# Reading a nanobody interface on a DUF2007 protein

A lone tyrosine, the only aromatic residue in the site, sits on a helix of the target, a DUF2007 domain-containing protein from the Parcubacteria group. Acidic side chains follow it along the helical surface, and strands bearing valine, isoleucine, glutamine and lysine complete the site. Structures and outcomes here are model predictions, so experiments might show different effects on binding.

Target sequence: MSENNKDLVFLKNFATYNEAELEQDLLEKYCIKSVIQKGDIASIVDFVGHIGEANLLVTQKDYQKAKEILEIK

Starting nanobody: QVQLQESGGGLVQAGGSLRLSCTASGRTFHRLSMGWFRQAPGKEREFVATVDALGINTDYADSVKGRFTISRDNAKNTVYLQMNSLKPEDTAVYYCAASRLLNGRSVEGYDYWGQGTQVTVSS

Modelled complex:
């Protein structure tokens, strides 16, 4: 239980910070805290699904609920 | 727009303690990473401490580890820097900084800055 709550985990990458902030607003309505991390564009071979400006992160504890709320498959 | 206001600076003897405070305007404090930076005369602004919006991840410059503690109180829109075992080398203007992004050590990662508060440590 406690080990699953230690770290922030990647939830979803967004093309823009504004899009990430809107989803952050949605998560907040369900009392899920989140942080936005600058997207990494340092490697072209690492662009699968993570090339937008913003990564949205949540705690491991909230990960599954956050996926359901944002309808992530 | 976020406005930051530092307080708590002053003159203290080596070995003493000070607590700096920084209050933020607006309703978005709970989403902001907060940091403290400092600038001594003739030197570049340098990283001191940072805490993420969740209060989970903190980081400190090696020169202050074990002596300084960053904390935040989201109900008061305030971040603190507790400075213990102060040394003359800690003399600087201390700046509060904020970012909408995950906290980091670089000045460039912070979008909002306070005016600074002077800390002077005498021998």
């Amino acid at each position: 239980m406690s080990e699953n709550n230690k770290d922030l985990v990647f939830l979803k990458n967004f093309a823009t910070y504004n899009e990430a902030e809107l989803e952050q607003d949605l998560l907040e309505k369900y009392c899920i805290k989140s942080v936005i991390q600058k997207g990494d564009i340092a490697s072209i071979v690492d662009f699968v699904g993570h090339i937008g400006e913003a990564n949205l992160l949540v705690t491991q504890k909230d990960y599954q609920k956050a996926k359901e709320i944002l309808e992530i498959k | 727009q976020v406005q930051l206001q530092e307080s708590g600076g002053g003159l203290v003897q080596a070995g003493g303690s000070l607590r700096l405070s920084c209050t933020a305007s607006g309703r978005t404090f709970h989403r902001l990473s907060m940091g403290w930076f400092r600038q001594a005369p003739g030197k570049e602004r340098e990283f001191v401490a940072t805490v993420d919006a969740l209060g989970i991840n903190t980081d400190y410059a090696d020169s202050v580890k074990g002596r300084f503690t960053i904390s935040r109180d989201n109900a008061k829109n305030t971040v603190y820097l507790q400075m213990n075992s102060l040394k003359p080398e800690d003399t600087a203007v201390y700046y509060c900084a904020a970012s909408r992004l995950l906290n980091g050590r670089s000045v460039e990662g912070y979008d909002y800055w306070g005016q600074g508060t002077q800390v002077t440590v005498s021998s």

Numbering is sequential along each chain, not by an antibody scheme. Initially, H30 of CDR1 hydrogen-bonds to target E28, while R31 forms salt bridges with target D25 and E28. In CDR2, L54 rests on target K33 and V35. In CDR3, R100 pairs with target E21, L101 meets target Y17 and I36, and L102 shares a backbone hydrogen bond with I36.

Every change is in the nanobody, and each trial is compared with the working design, the best so far.

## Trial 1: L101E

L101, in CDR3, lies against target Y17 and I36. Glutamate here is predicted to diminish binding. The model cannot place the variant with confidence, probably because a carboxylate pays to shed water against two largely nonpolar side chains.

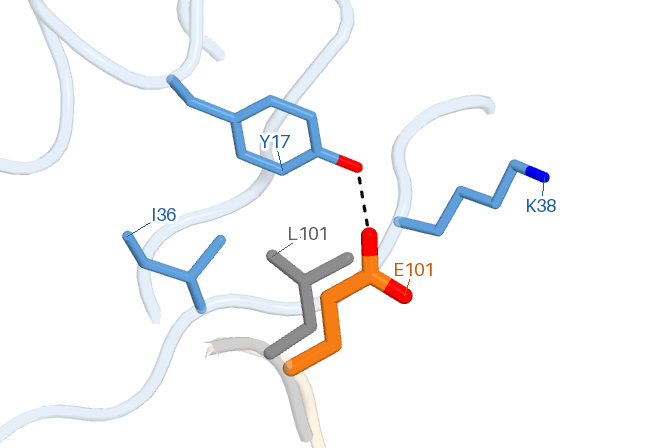
L101E near target Y17, I36 and K38, with the old side chain gray, the new one orange and target residues blue. Only one of the repeated predictions is pictured each time, with dashes for its possible hydrogen bonds; the text counts only contacts that most of the models share.

## Trial 2: I56V

I56, in CDR2, only grazes target K6 and T59. Predicted affinity holds about level with valine, and the starting design stays. V56 settles against target K6 and D7, suggesting that a slightly shorter hydrophobic residue serves equally well.

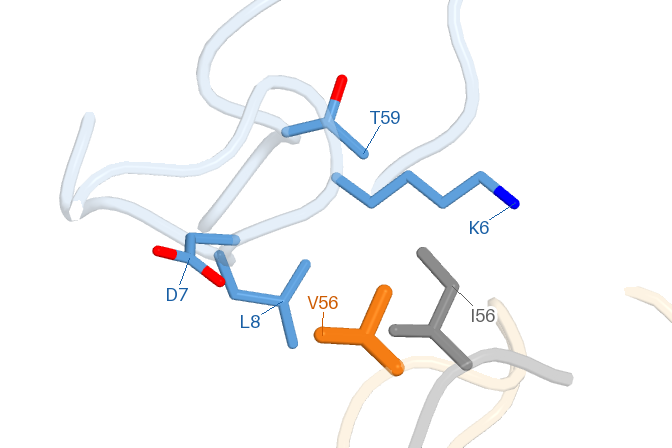
I56V with target K6, D7, L8 and T59.

## Trial 3: L101M

The leucine on target Y17 and I36 now becomes methionine. This is expected to enhance affinity, and L101M enters the working design. M101 keeps both partners and adds target K38, although binder R100 loses its salt bridge to E21. A longer, flexible, nonpolar chain plausibly spans the surface from helix to strand better.

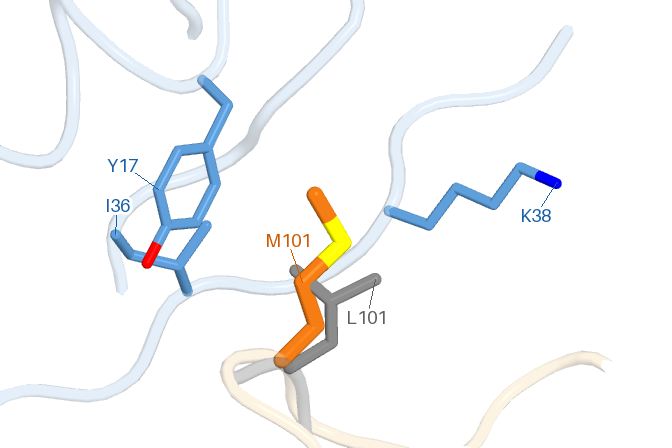
L101M with target Y17, I36 and K38.

## Trial 4: I56L

In the current model, I56 leans on target L8. Leucine scores about the same and is not adopted. It preserves the L8 contact, while binder N57 picks up target N5. Where the side chain branches seems to matter little here.

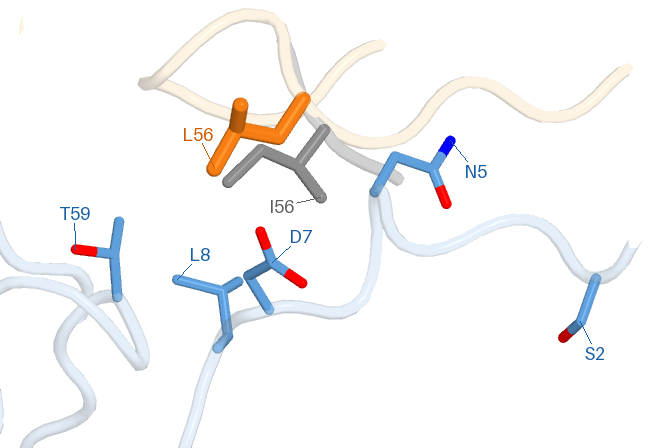
I56L with target N5, D7, L8 and T59.

## Trial 5: A53Y

A53, in CDR2, makes only marginal contact with target V35. With tyrosine, predicted affinity falls sharply. No reliable pose emerges, and the likely cause is a ring too large for the space beside the target strand.

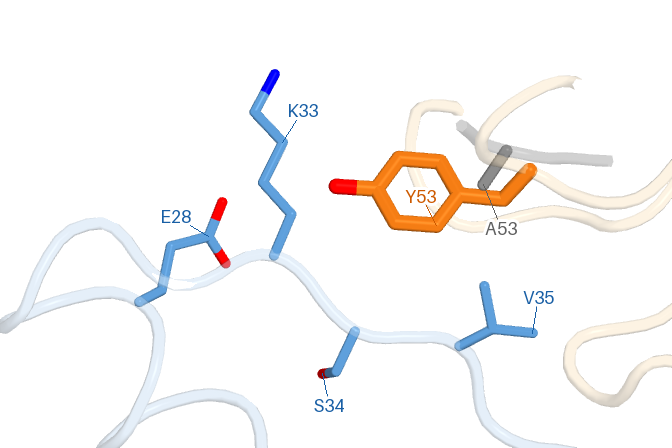
A53Y with target E28, K33, S34 and V35.

## Trial 6: A53M

The same alanine, just within reach of target V35, is replaced by methionine. The variant is inferior by the score. M53 does sit against V35, so added contact is not enough. A flexible chain may fit a cramped spot more easily than tyrosine, yet still at a cost.

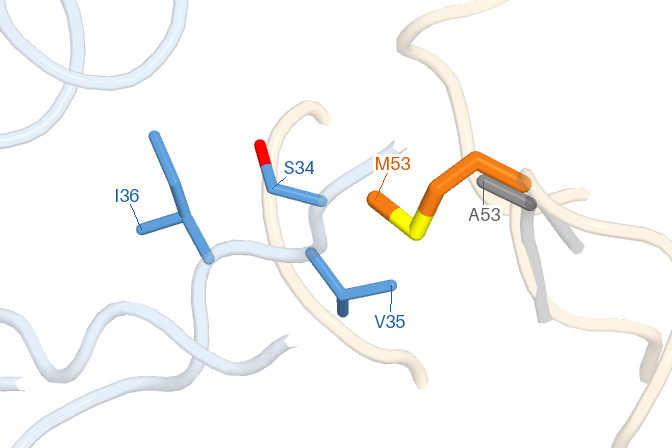
A53M with target S34, V35 and I36.

## Trial 7: I56R/R100S

I56 contacts target L8, and R100 in CDR3 now rests on target Y17. Changing both is expected to reduce affinity greatly. The binder's placement becomes uncertain. Putting charge beside a leucine could hurt, as could removing the long side chain from the tyrosine, and this trial cannot separate the two.

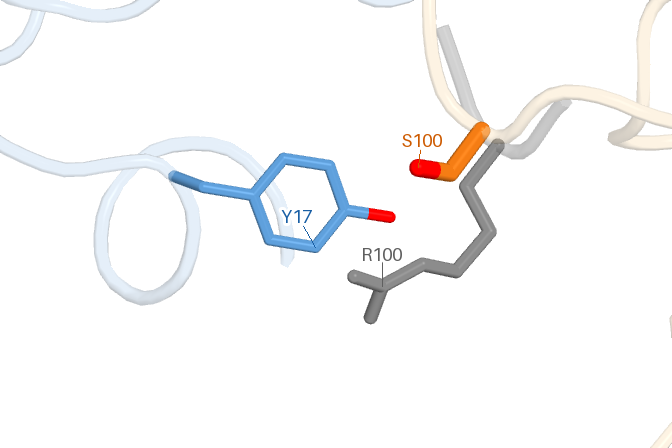
R100S beside target Y17, with the variant laid onto the earlier design's pose.

## Trial 8: N57D/L102D

N57 in CDR2 brushes target L8, while L102 in CDR3 touches target Q37 and bonds to the I36 backbone. Two aspartates leave predicted binding essentially unchanged and are not kept. D57 remains peripheral. D102 retains both contacts and adds a backbone bond to target K38, which binder N103 now also touches. Main-chain pairing can evidently survive a very different side chain.

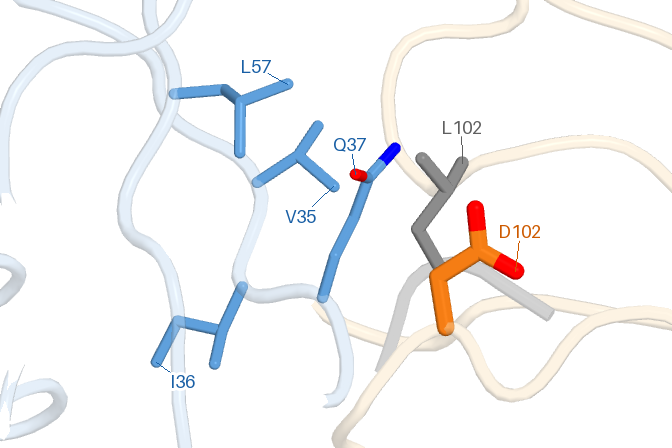
L102D with target V35, I36, Q37 and L57.

## Trial 9: L54P

L54, in CDR2, covers target K33 and V35. Proline is predicted to diminish binding severely. The complex has no dependable pose. Proline shortens the nonpolar reach and constrains the loop's backbone, and either effect might unseat CDR2.

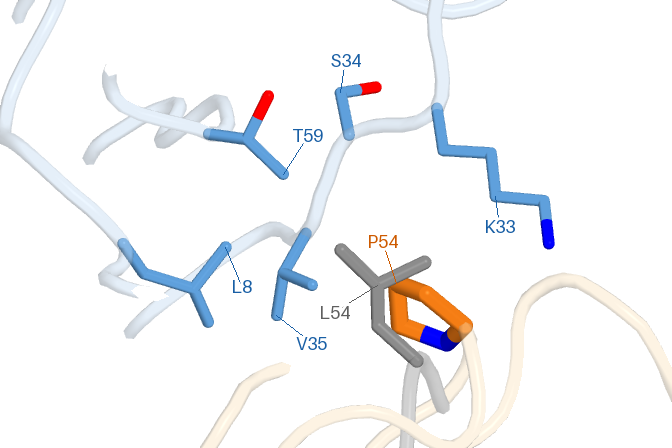
L54P with target L8, K33, S34, V35 and T59.

## Trial 10: M101S

M101 spans target Y17, I36 and K38. Predicted affinity falls steeply when serine takes its place. The model finds no convincing arrangement, as one might expect if a short polar side chain leaves that hydrophobic surface uncovered.

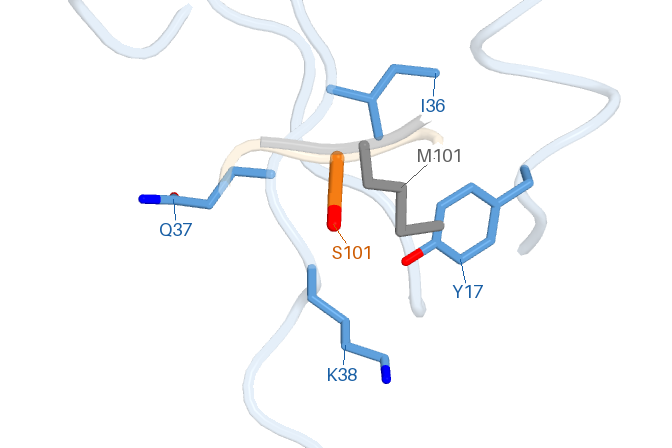
M101S with target Y17, I36, Q37 and K38.

## Trial 11: M101Q

Glutamine, of similar length, replaces the methionine lying on target Y17, I36 and K38. By the score, it is inferior. The pose is again uncertain, though the loss is smaller than with serine. Length appears to help, but a polar amide seems a poor substitute for the thioether.

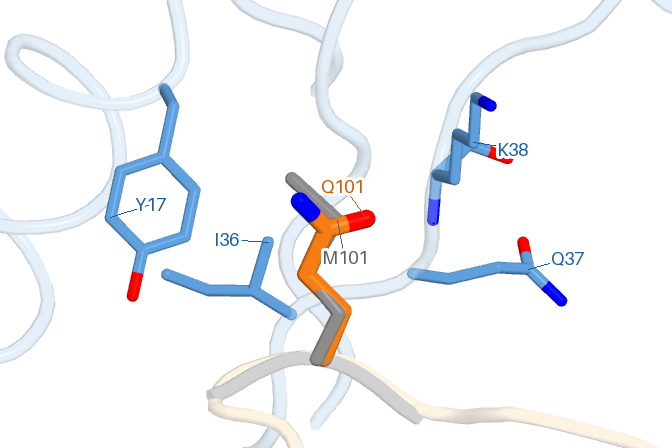
M101Q with target Y17, I36, Q37 and K38.

## Trial 12: L54F/I56F

These CDR2 residues touch target K33 and V35 (L54) and target L8 (I56). A pair of phenylalanines is expected to reduce affinity. F54 spreads onto target L8, S34 and T59 while keeping the old contacts, and F56 moves from L8 to K6. The broader footprint does not explain the loss, and neither ring can be blamed alone.

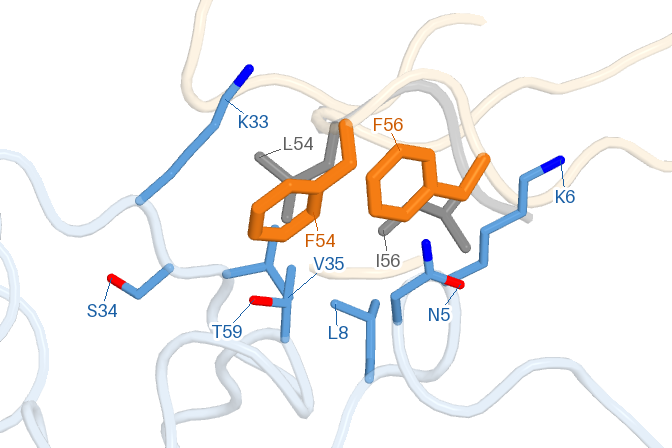
L54F/I56F with target K6, L8, K33, S34, V35 and T59.

## Trial 13: I56T

Threonine keeps the branching of I56, which rests on target L8, but introduces a hydroxyl. Predicted affinity falls. T56 hardly reaches L8. Since similarly sized valine was tolerated earlier, polarity is the likelier problem.

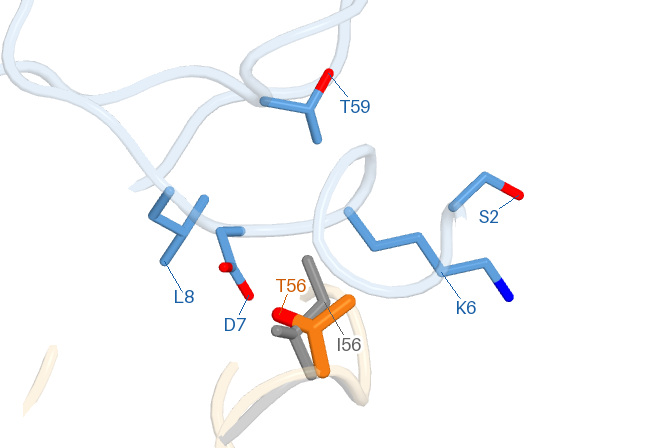
I56T with target K6, D7, L8 and T59.

## Trial 14: I56N

The isoleucine against target L8 is exchanged for asparagine. The change is predicted to diminish binding. N56 leaves L8 and only skims target K6, supporting the inference that this position prefers an aliphatic side chain.

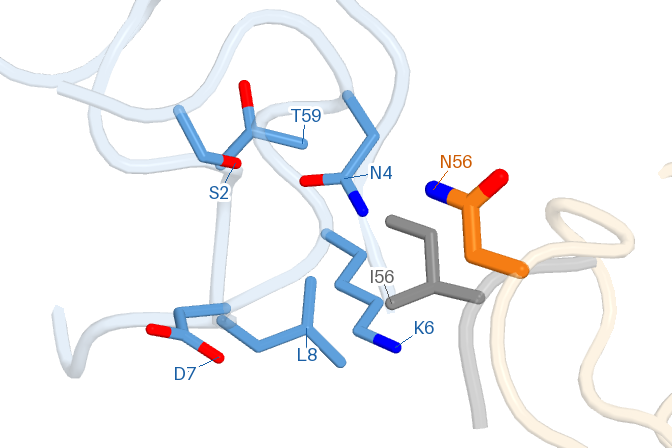
I56N with target K6, D7, L8 and T59.

## Trial 15: A53S/N103L

A53 lightly touches target V35, and N103 in CDR3 has no consistent partner. Together the changes are predicted to boost binding, and both join the working design. L103 lies against target K38, probably using the lysine's hydrocarbon stem, while S53 grazes S34 and V35. Binder D52 also gains contact with V35, L54 with S34, and L102 a backbone bond to K38. Both loops seem better seated, but the credit cannot be divided.

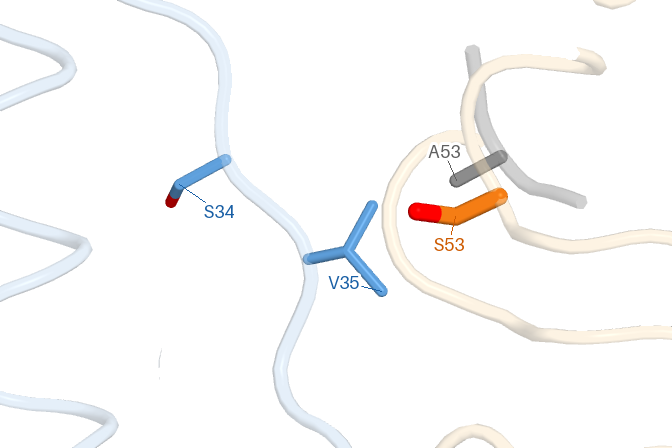
A53S with target S34 and V35.

## Trial 16: L102Y

L102 now touches target V35 and Q37 and bonds to the backbones of I36 and K38. Tyrosine is superior by the score and is carried forward. Y102 keeps both bonds and the Q37 contact, but not V35. The contacts do not account for the gain, though tyrosine's liking for extended backbone conformations might help.

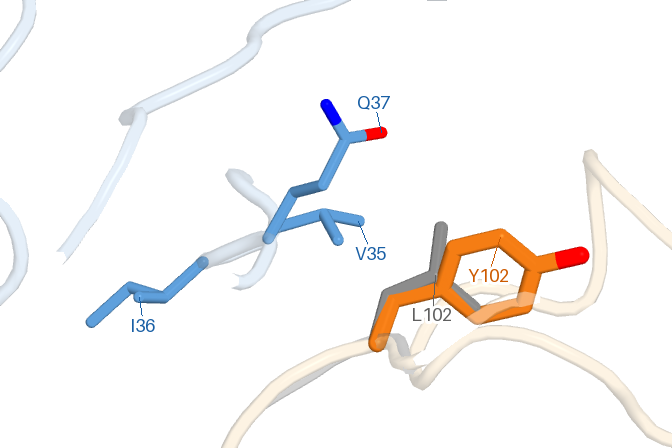
L102Y with target V35, I36 and Q37.

## Trial 17: S53D/L103I

S53 sits at the fringe of target S34 and V35, and L103 lies on target K38. With aspartate and isoleucine, predicted affinity drops a long way. No trustworthy pose remains. A charge in the tight space at 53 could be responsible, or the branching near the backbone at 103, or both.

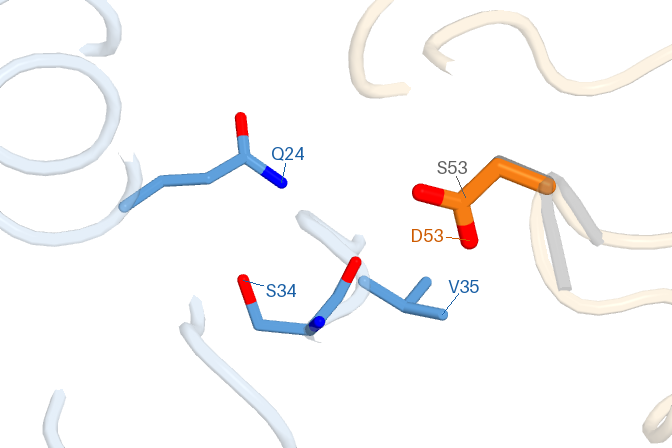
S53D with target Q24, S34 and V35, the variant laid onto the earlier design's pose.

## Trial 18: M101L/Y102L

M101 reaches target Y17, I36, Q37 and K38, while Y102 touches Q37 and pairs with the strand's backbone. Restoring both leucines is expected to reduce affinity substantially. The model no longer docks the binder confidently. This fits the earlier trials, in which each leucine was separately bettered.

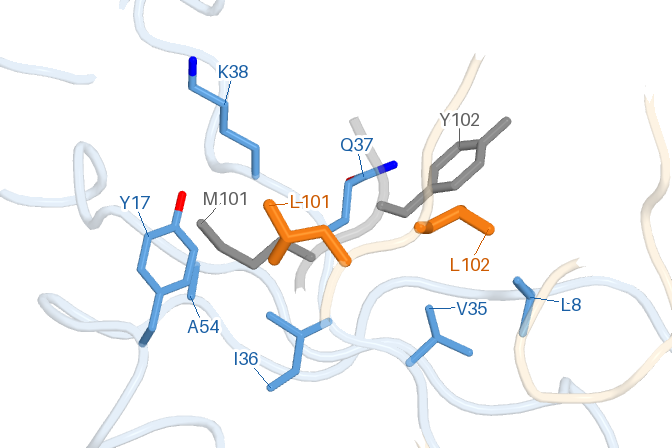
M101L/Y102L with target Y17, V35, I36, Q37 and K38.

## Trial 19: R100D/Y102L

R100 rests on target Y17, and Y102 on target Q37, with backbone bonds to I36 and K38. The double change is far inferior by the score. D100 and L102 keep all these contacts, so the contacts leave the loss unexplained. Y102L undoes an earlier gain, and aspartate may add repulsion from target E21, the arginine's original partner.

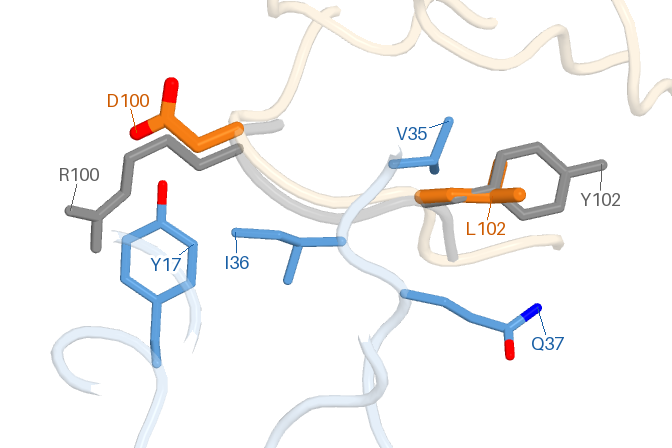
R100D/Y102L with target Y17, V35, I36 and Q37.

## The resulting design

The best design overall comes from trial 16 and carries A53S/L101M/L102Y/N103L. Its predicted affinity is far above that of the starting nanobody, and its interface is modelled with confidence.

Final sequence: QVQLQESGGGLVQAGGSLRLSCTASGRTFHRLSMGWFRQAPGKEREFVATVDSLGINTDYADSVKGRFTISRDNAKNTVYLQMNSLKPEDTAVYYCAASRMYLGRSVEGYDYWGQGTQVTVSS

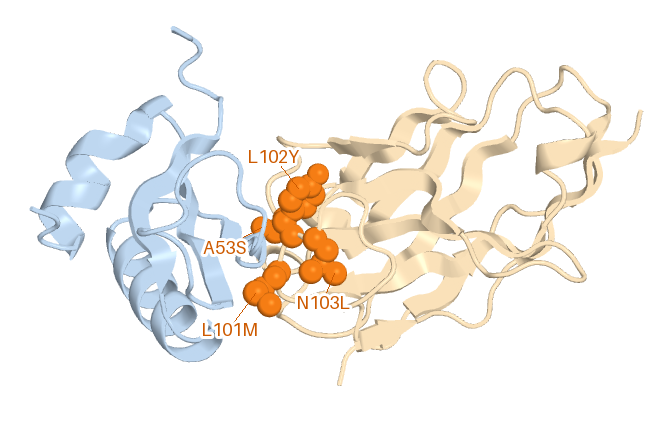
The whole final complex, with the target pale blue, the binder pale orange and side chains that differ from the start as orange spheres.

## What this target wants

The predictions favor a CDR3 that pairs with the target strand while covering the nonpolar surface beside it. Binder position 101 does best with long, flexible methionine across target Y17, I36, Q37 and K38. Leucine does less well, and polar or charged replacements fare poorly. Position 102 supplies backbone bonds to I36 and K38, with tyrosine the preferred side chain. Leucine at 103, against K38, and arginine at 100, against Y17, are worth keeping, although both positions were changed only alongside another.

In CDR2, the models favor a small, uncharged residue at 53, leucine at 54 over target K33, S34 and V35, and an aliphatic residue at 56 near target L8. In CDR1, R31 ends up salt-bridged to target E21, D25 and E28. Its positive charge suits that acidic surface, but no trial tests it.

The predictions argue against bulk at 53, proline at 54, and polar side chains at 56 or 101. They also caution against choosing a residue simply because it touches more of the target.